Student: What is the target, and where is its site?

Tutor: It is RelE, the toxin of an addiction module from an unclassified Clostridium. The site combines helical surfaces, a short stretch of strand and neighbouring loops.

Student: Here is the target sequence: MKRYIVEISKTAEQDLEDIILYLRHSLAGEIIADKYKILFKQKLKELENIAGSMPILSEELTGHKDIRKINVRNYIVFYIIDKINSKALVLRIGHAFMDWEKYLRDE

The starting binder is this nanobody: QVQLQESGGGSVQAGGSLTLSCAASGYTISNYTMGWFRQAPGKENEGVAAIYSSGGRSTYADSVKGRFTISRDNAKDTVYLRMNSLKPEDTAIYYCASFMFKRGGGIAEEYWGQGTQVTVSS

Here is the predicted structure of the unmutated complex.
């Protein structure tokens, strides 16, 4: 229902750049890296409309009271909502198999 | 030479169980995150389960939570996927992988197995 402006933190921008760089220089190559750029753009656009409807993740698991996620294939986009300014702030992006309980708490 | 080799795949009826094994050689898995992925015909590769290097914490795809259990035996450099209550939708080639991740969310190292077929008939 409510639309949000999606902002990407500097940390999350670096996360995404590292992912794309990895994909480009792996056996997956430039075509797959470009496909993932498009997939991330599409999903972040979709987030404008669905950010408020995604469940808040367990504080016990994440160390945060208000963090949420969406998936892009085997990657996760973590974000919070600033309801006052109608913003969804992307905090981190990374592989779903990273130990996010550890990394989210360290941030 | 680093190698991951899956075994334990096969055919079962819906509702049945299988346990997959993945043996590593050429390195020790103790400091790696170990994971299982699957790819069904006509579908994208999907992460199924992972178990972290620091002991018993693991994560699962929503589609398999409560039915699948990942475990590891570092002394044998082996990871397992116990699959219960199998459904036709679980039919796929299952791949074992090991990962080291960068602090920034990228992948520093990854190794993949050759895959093992699991077929679940109705």
């Amino acid at each position: 229902m409510k639309r949000y402006i999606v902002e990407i933190s500097k940390t999350a921008e670096q996360d995404l750049e590292d992912i794309i760089l990895y994909l480009r220089h792996s056996l997956a190559g430039e075509i797959i890296a470009d496909k993932y750029k498009i997939l991330f753009k599409q999903k972040l656009k979709e987030l404008e409309n669905i950010a408020g409807s995604m469940p808040i993740l367990s504080e016990e698991l994440t160390g945060h009271k208000d963090i949420r996620k969406i998936n892009v294939r085997n990657y996760i986009v973590f974000y919070i909502i600033d309801k006052i300014n109608s913003k969804a702030l992307v905090l981190r992006i990374g592989h779903a198999f990273m130990d996010w309980e550890k990394y989210l708490r360290d941030e | 030479q680093v190698q991951l080799q899956e075994s334990g795949g096969g055919s079962v009826q819906a509702g049945g169980s299988l346990t997959l094994s993945c043996a590593a050689s050429g390195y020790t898995i103790s400091n790696y995150t170990m994971g299982w992925f699957r790819q069904a015909p006509g579908k994208e590769n999907e992460g199924v389960a992972a178990i972290y290097s620091s002991g018993g914490r693991s994560t699962y795809a929503d589609s398999v939570k409560g039915r699948f259990t990942i475990s590891r035996d570092n002394a044998k450099d082996t990871v397992y996927l116990r699959m219960n209550s199998l459904k036709p939708e679980d039919t796929a080639i299952y791949y074992c992988a090991s990962f080291m991740f960068k602090r920034g969310g990228g992948i520093a190292e990854e190794y993949w197995g050759q895959g093992t077929q699991v077929t679940v008939s109705s």

How should I read the results?

Tutor: Every structure and binding verdict here comes from computation, with no measurement behind it. Numbering runs sequentially along each chain, without an antibody scheme. Each step makes replacements in the parent, the best binder so far, and is compared with it.

Student: What does G35S+F101M do?

Tutor: Predicted affinity falls sharply, and the model cannot place the binder reliably. In the parent, G35 in CDR1 grazes target F97, while F101 in CDR3 rests against target H95, F97 and M98. Serine may crowd the site, or methionine may be a poor substitute for a flat ring, but the pair leaves that open.

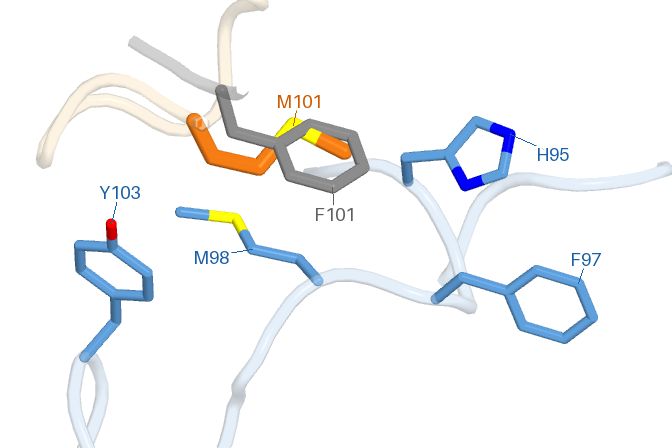
F101M near target H95, F97 and M98, with the old side chain gray, the new one orange and target residues blue. The close-ups each come from a single predicted structure, whose polar contacts are dashed; a bond that most other predictions lack is treated as absent in the text.

Student: And I107Y+E110L, both in CDR3?

Tutor: The predicted effect is neutral, so the parent stays. Tyrosine leans on target Y22 as isoleucine does, while leucine gives up the hydrogen bond and packing that E110 has with that residue. Binder Y52 and T59 gain contacts with target F97, which may compensate.

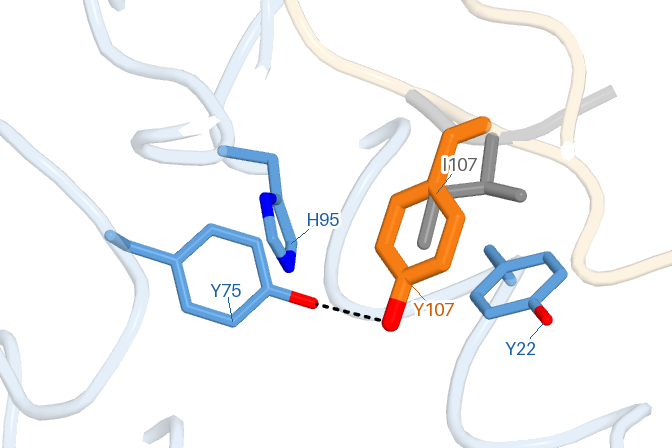
I107Y with target Y22, Y75 and H95.

Student: What about F101R+G104K?

Tutor: By the model, this design is far less likely to bind, and its position on the target is uncertain. The ring of binder F101 is gone, and CDR3's G104, which skims target D15 and R92, acquires a long side chain. Both new residues are charged and could be costly to bury, though neither is isolated.

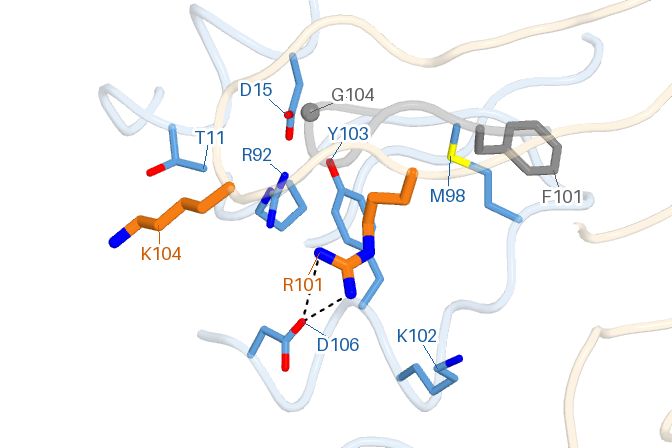
F101R+G104K with target residues including D15, R92 and M98.

Student: How does T59I fare?

Tutor: Predicted affinity is essentially unchanged, and the replacement is not kept. T59 in CDR2 only brushes target A96 and F97, whereas the more hydrophobic isoleucine settles against F97. Elsewhere, binder E44 loses its salt bridge to target K35, perhaps cancelling the gain.

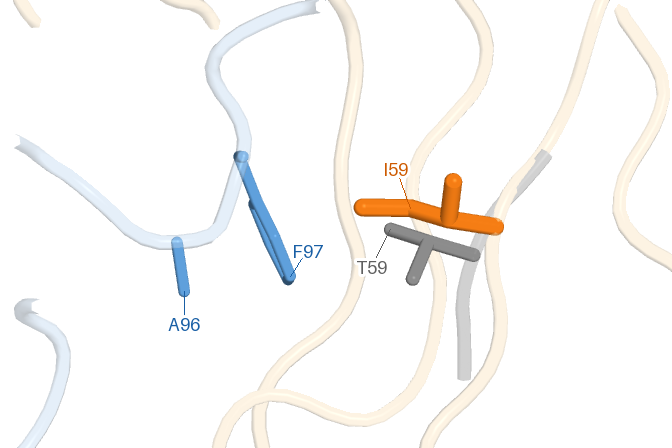
T59I beside target A96 and F97.

Student: What happens with Y52G?

Tutor: The predicted effect is negative. Y52 in CDR2 hydrogen-bonds to the backbone of target M98 and lies against M98 and D99. Glycine keeps no lasting contact, and binder R57 also loses its salt bridge to D99. The tyrosine probably both grips this loop and supports its neighbour.

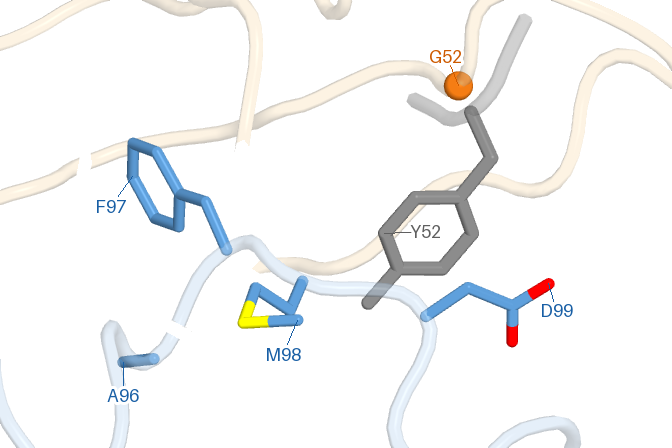
Y52G beside the target loop from A96 to D99.

Student: And A50H?

Tutor: Predicted affinity falls, with no dependable placement of the binder. The small methyl group of A50, in CDR2, sits against target F97. A larger, more polar histidine plausibly takes up space that the target's ring needs.

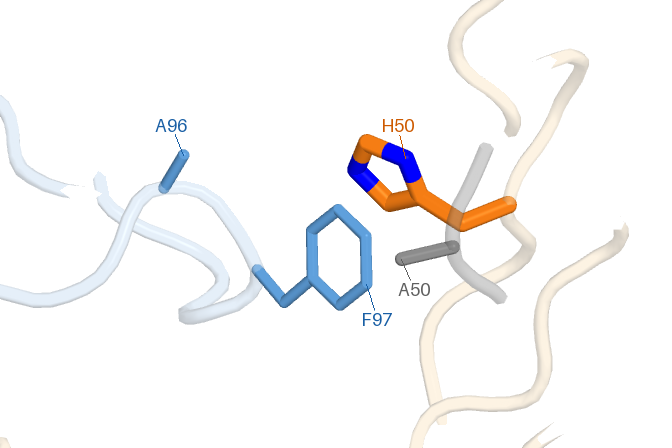
A50H with target A96 and F97.

Student: What does Y52N+R57K give?

Tutor: A design less likely to bind, by the model. Asparagine loses the tyrosine's hold on target M98 and only grazes D99. In the parent, R57 in CDR2 forms salt bridges with target D99 and E101, but lysine keeps only the one to E101. Either loss could matter.

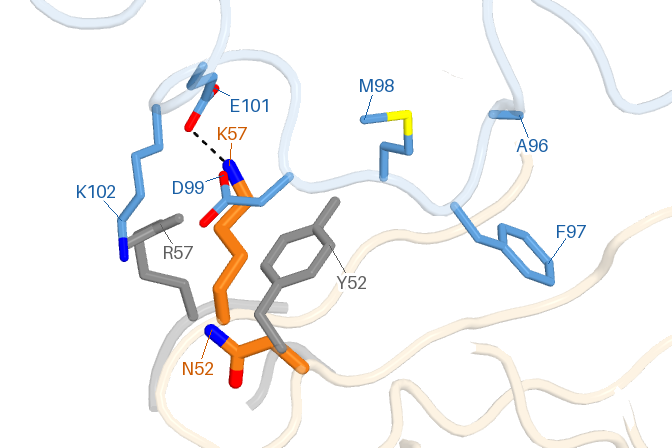
Y52N+R57K with target residues including M98, D99 and E101.

Student: How about G35Y+Y52H?

Tutor: The predicted effect is strongly negative, and no trustworthy complex emerges. A bulky ring replaces the binder's glycine beside target F97, while a shorter one replaces the tyrosine that holds target M98. Crowding at position 35 would fit the G35S result, but both come with a second replacement.

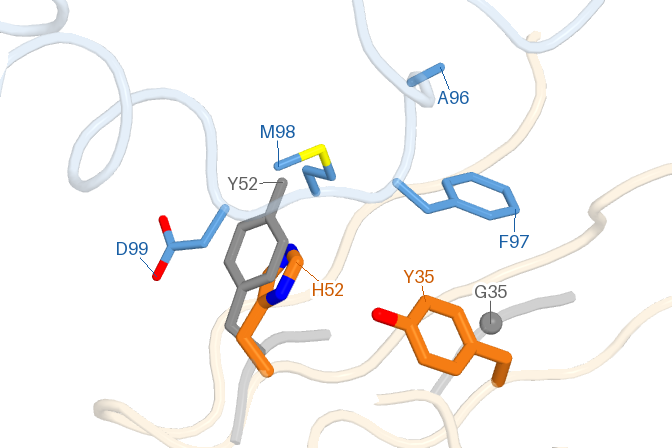
G35Y+Y52H near target F97, M98 and D99.

Student: What about R57M?

Tutor: The model makes this binder less likely to bind. Methionine is long but uncharged, so the salt bridges to target D99 and E101 disappear, leaving a faint touch on E101. This single replacement suggests that the positive charge matters opposite that acidic patch.

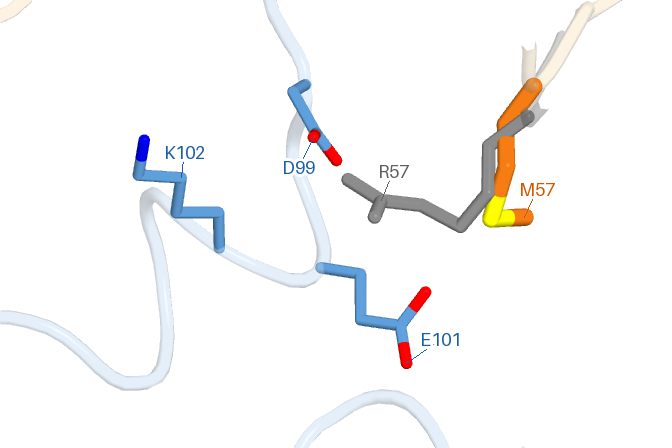
R57M with target D99, E101 and K102.

Student: What does G106V do?

Tutor: Predicted affinity rises, and this becomes the parent. The CDR3 glycine has no lasting contact, whereas valine nestles against target D18, I19 and Y22. Binder G105 gains a backbone-to-backbone hydrogen bond with target H95, and binder I107 also meets H95, although E110 stops packing against target Y22. A compact hydrophobic group seems to fill vacant helical surface and seat the loop.

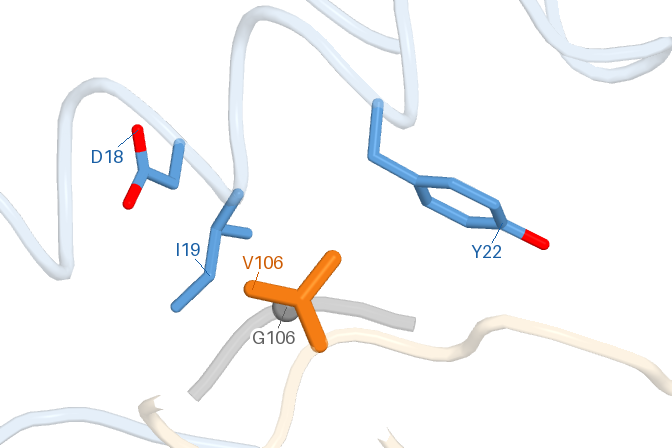
G106V with target D18, I19 and Y22.

Student: And F99N, on that parent?

Tutor: Its predicted effect is negative. Asparagine at this CDR3 position makes closer contact with target F97 than phenylalanine does, but the binder shifts. Despite new contacts elsewhere, framework G47 loses its backbone hydrogen bond to target N74, and framework E44 swaps its salt bridge from target K35 to K43. Perhaps a hydrophobic residue here helps maintain the binder's shape.

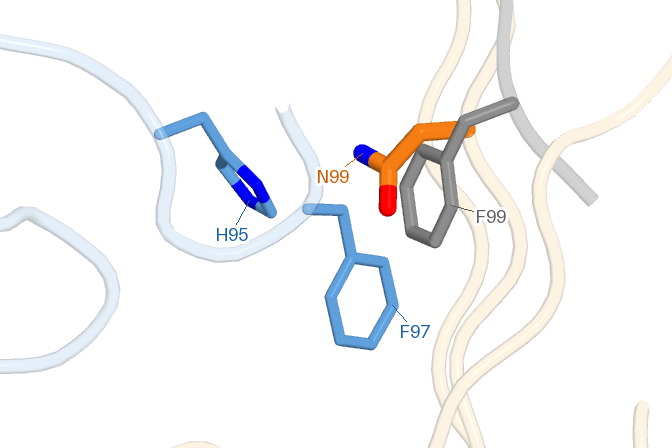
F99N beside target H95 and F97.

Student: What comes of G105A?

Tutor: Predicted affinity drops. The glycine's backbone bond to target H95 is lost, and alanine merely brushes target M98. Binder F99 gains contacts, but N45 and E110 lose hydrogen bonds to target N74 and Y22, respectively. The loop may need a backbone shape that glycine adopts most easily.

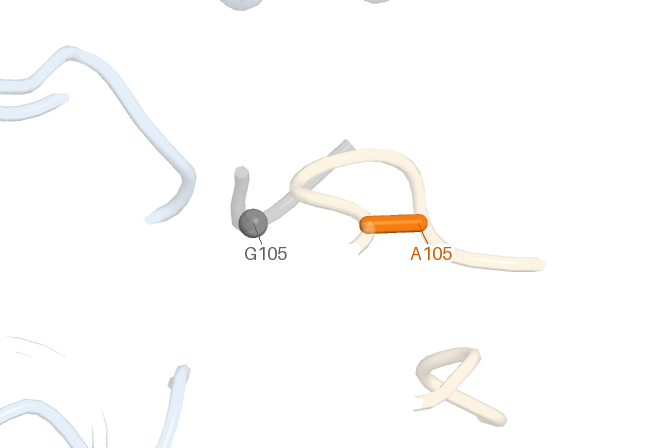
G105A, with the old binder laid onto the new pose and no target residue close enough to draw.

Student: How does A50T+V106Y fare?

Tutor: It is much less likely to bind, by the model, which finds no convincing arrangement. Both replacements enlarge residues already in contact: binder A50 with target F97, and binder V106 with target D18, I19 and Y22. Overfilling either place is plausible and would agree with A50H, but the blame cannot be assigned.

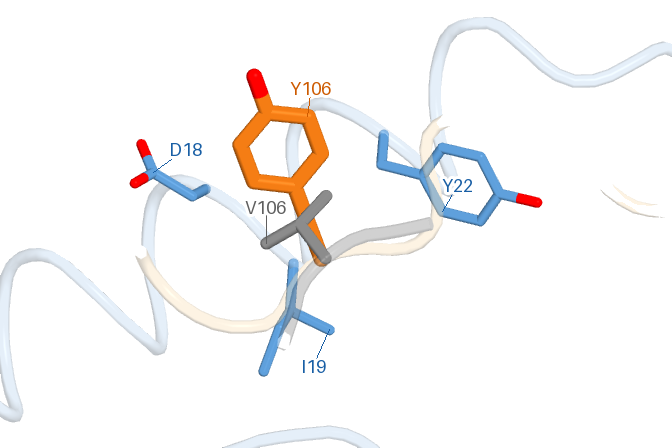
V106Y with target D18, I19 and Y22.

Student: What about Y52H+R57D?

Tutor: The predicted effect is negative. Histidine still lies against target M98 and D99, and hydrogen-bonds to the backbone of F97 in place of M98. Aspartate, however, exchanges the arginine's salt bridging for a like charge near target D99. Given R57M, repulsion is the likelier cause, though histidine is not tested alone.

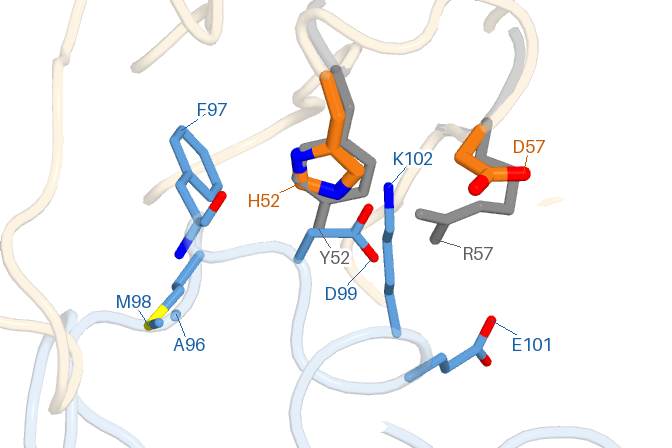
Y52H+R57D with target residues including F97, M98, D99 and E101.

Student: And Y52N+G104S?

Tutor: Predicted affinity declines. Asparagine again loses target M98 and hardly reaches D99. Binder G104 skims target residues including D15, R92 and W100, while serine makes a backbone hydrogen bond to target Y103. Meanwhile, binder G105 loses its bond to target H95, and V106 leaves target Y22, so both CDR2 and CDR3 give up contacts.

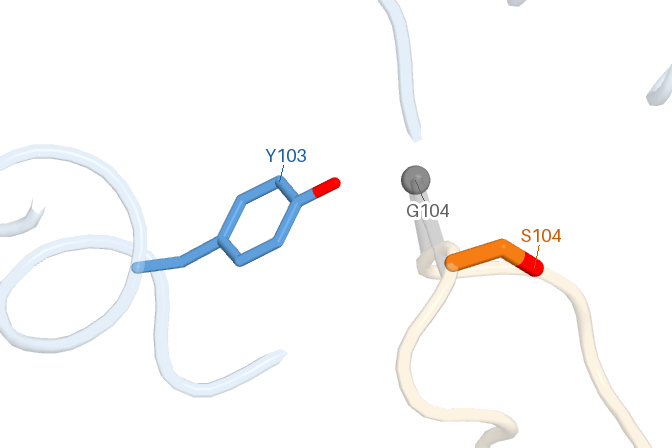
G104S with target Y103, the old binder laid onto the new pose.

Student: What does G105S+V106I do?

Tutor: Predicted affinity falls steeply, and the binder has no reliable position. These modest enlargements affect the glycine bonded to target H95 and the valine against the target helix. Losing glycine is a reasonable suspect after G105A, but isoleucine might also be too large.

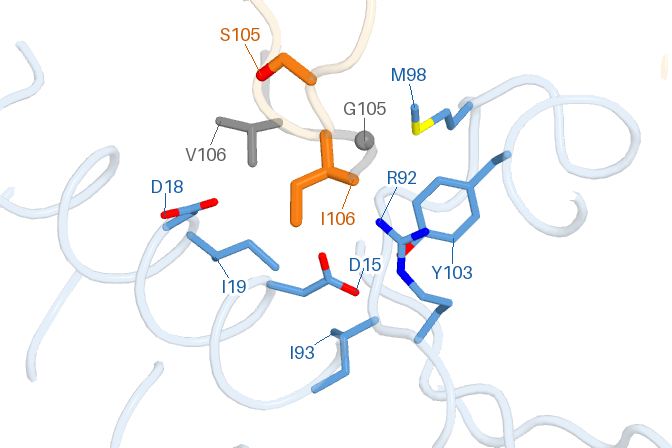
G105S+V106I with target residues including D18, I19 and M98.

Student: And G104S by itself?

Tutor: By the model, binding is about as likely as before, so the parent stays. Like glycine, serine only skims the surface around target D15, R92 and I93, and binder R103 gains contact with target Y103. That tolerance points toward Y52N as the problem in their earlier pairing.

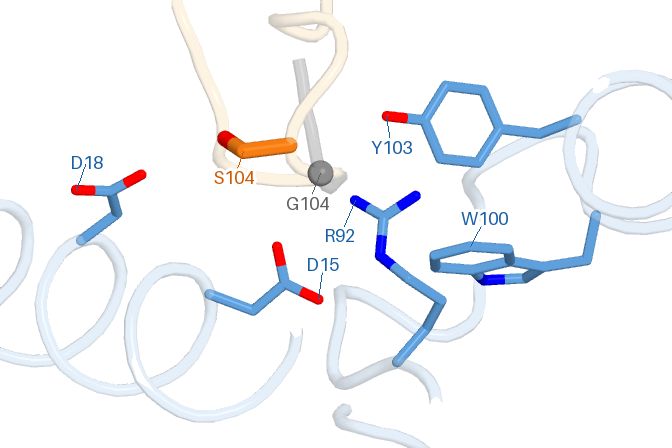
G104S with target residues including D15, R92 and W100.

Student: What about F99L+M100K?

Tutor: The predicted effect is strongly positive, and both are kept. Leucine grazes target F97 as phenylalanine does, and neither methionine nor lysine at binder position 100 touches the target consistently. Binder T59 gains contact with F97, while E44 loses packing against target R73. These contacts do not explain so large a gain. CDR3 may be better supported internally, but neither replacement can take the credit alone.

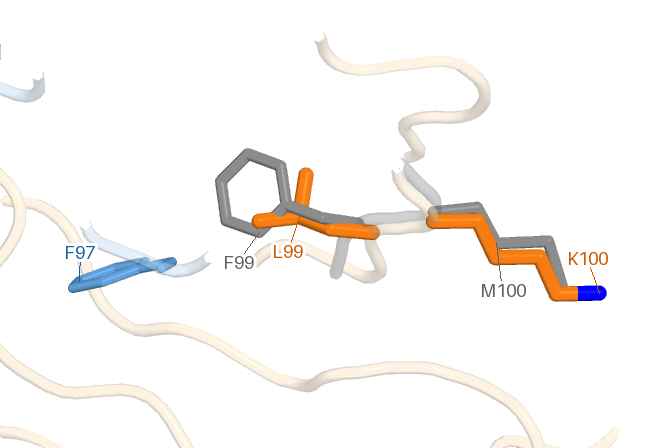
F99L+M100K near target F97.

Student: Which design is best overall?

Tutor: The one carrying F99L+M100K+G106V. It has a confidently modelled interface and is predicted to be far more likely to bind than the start.

Its sequence is: QVQLQESGGGSVQAGGSLTLSCAASGYTISNYTMGWFRQAPGKENEGVAAIYSSGGRSTYADSVKGRFTISRDNAKDTVYLRMNSLKPEDTAIYYCASLKFKRGGVIAEEYWGQGTQVTVSS

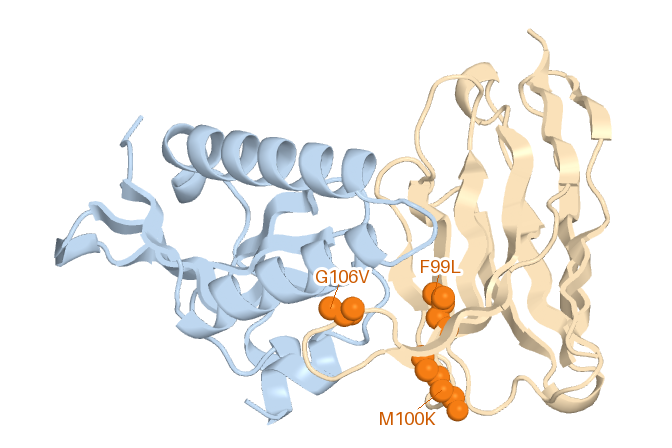
The final complex, target pale blue and binder pale orange, with side chains that differ from the start as orange spheres.

Student: So what does this target want from a binder?

Tutor: The predictions favor a close, largely hydrophobic fit around target H95, F97 and M98, supplied by binder F37, A50, T59 and F101. They favor a ring at binder position 52 that hydrogen-bonds to the target's backbone, and arginine at 57 facing target D99.

In CDR3, they favor glycine at 105 for the backbone bond to target H95, and a compact hydrophobic valine at 106 against target D18, I19 and Y22, with binder I107 and E110 also meeting Y22. Leucine at 99 and lysine at 100 are favored as a pair. The framework contributes too: binder N45 and G47 hydrogen-bond to target N74, and E44 pairs with target R73.

The predictions argue against bulk at binder position 50, small residues at 52, a neutral or acidic residue at 57, asparagine at 99 and any side chain at 105. Enlarging G35 or V106 and replacing F101 also look risky, though that evidence comes only from paired replacements.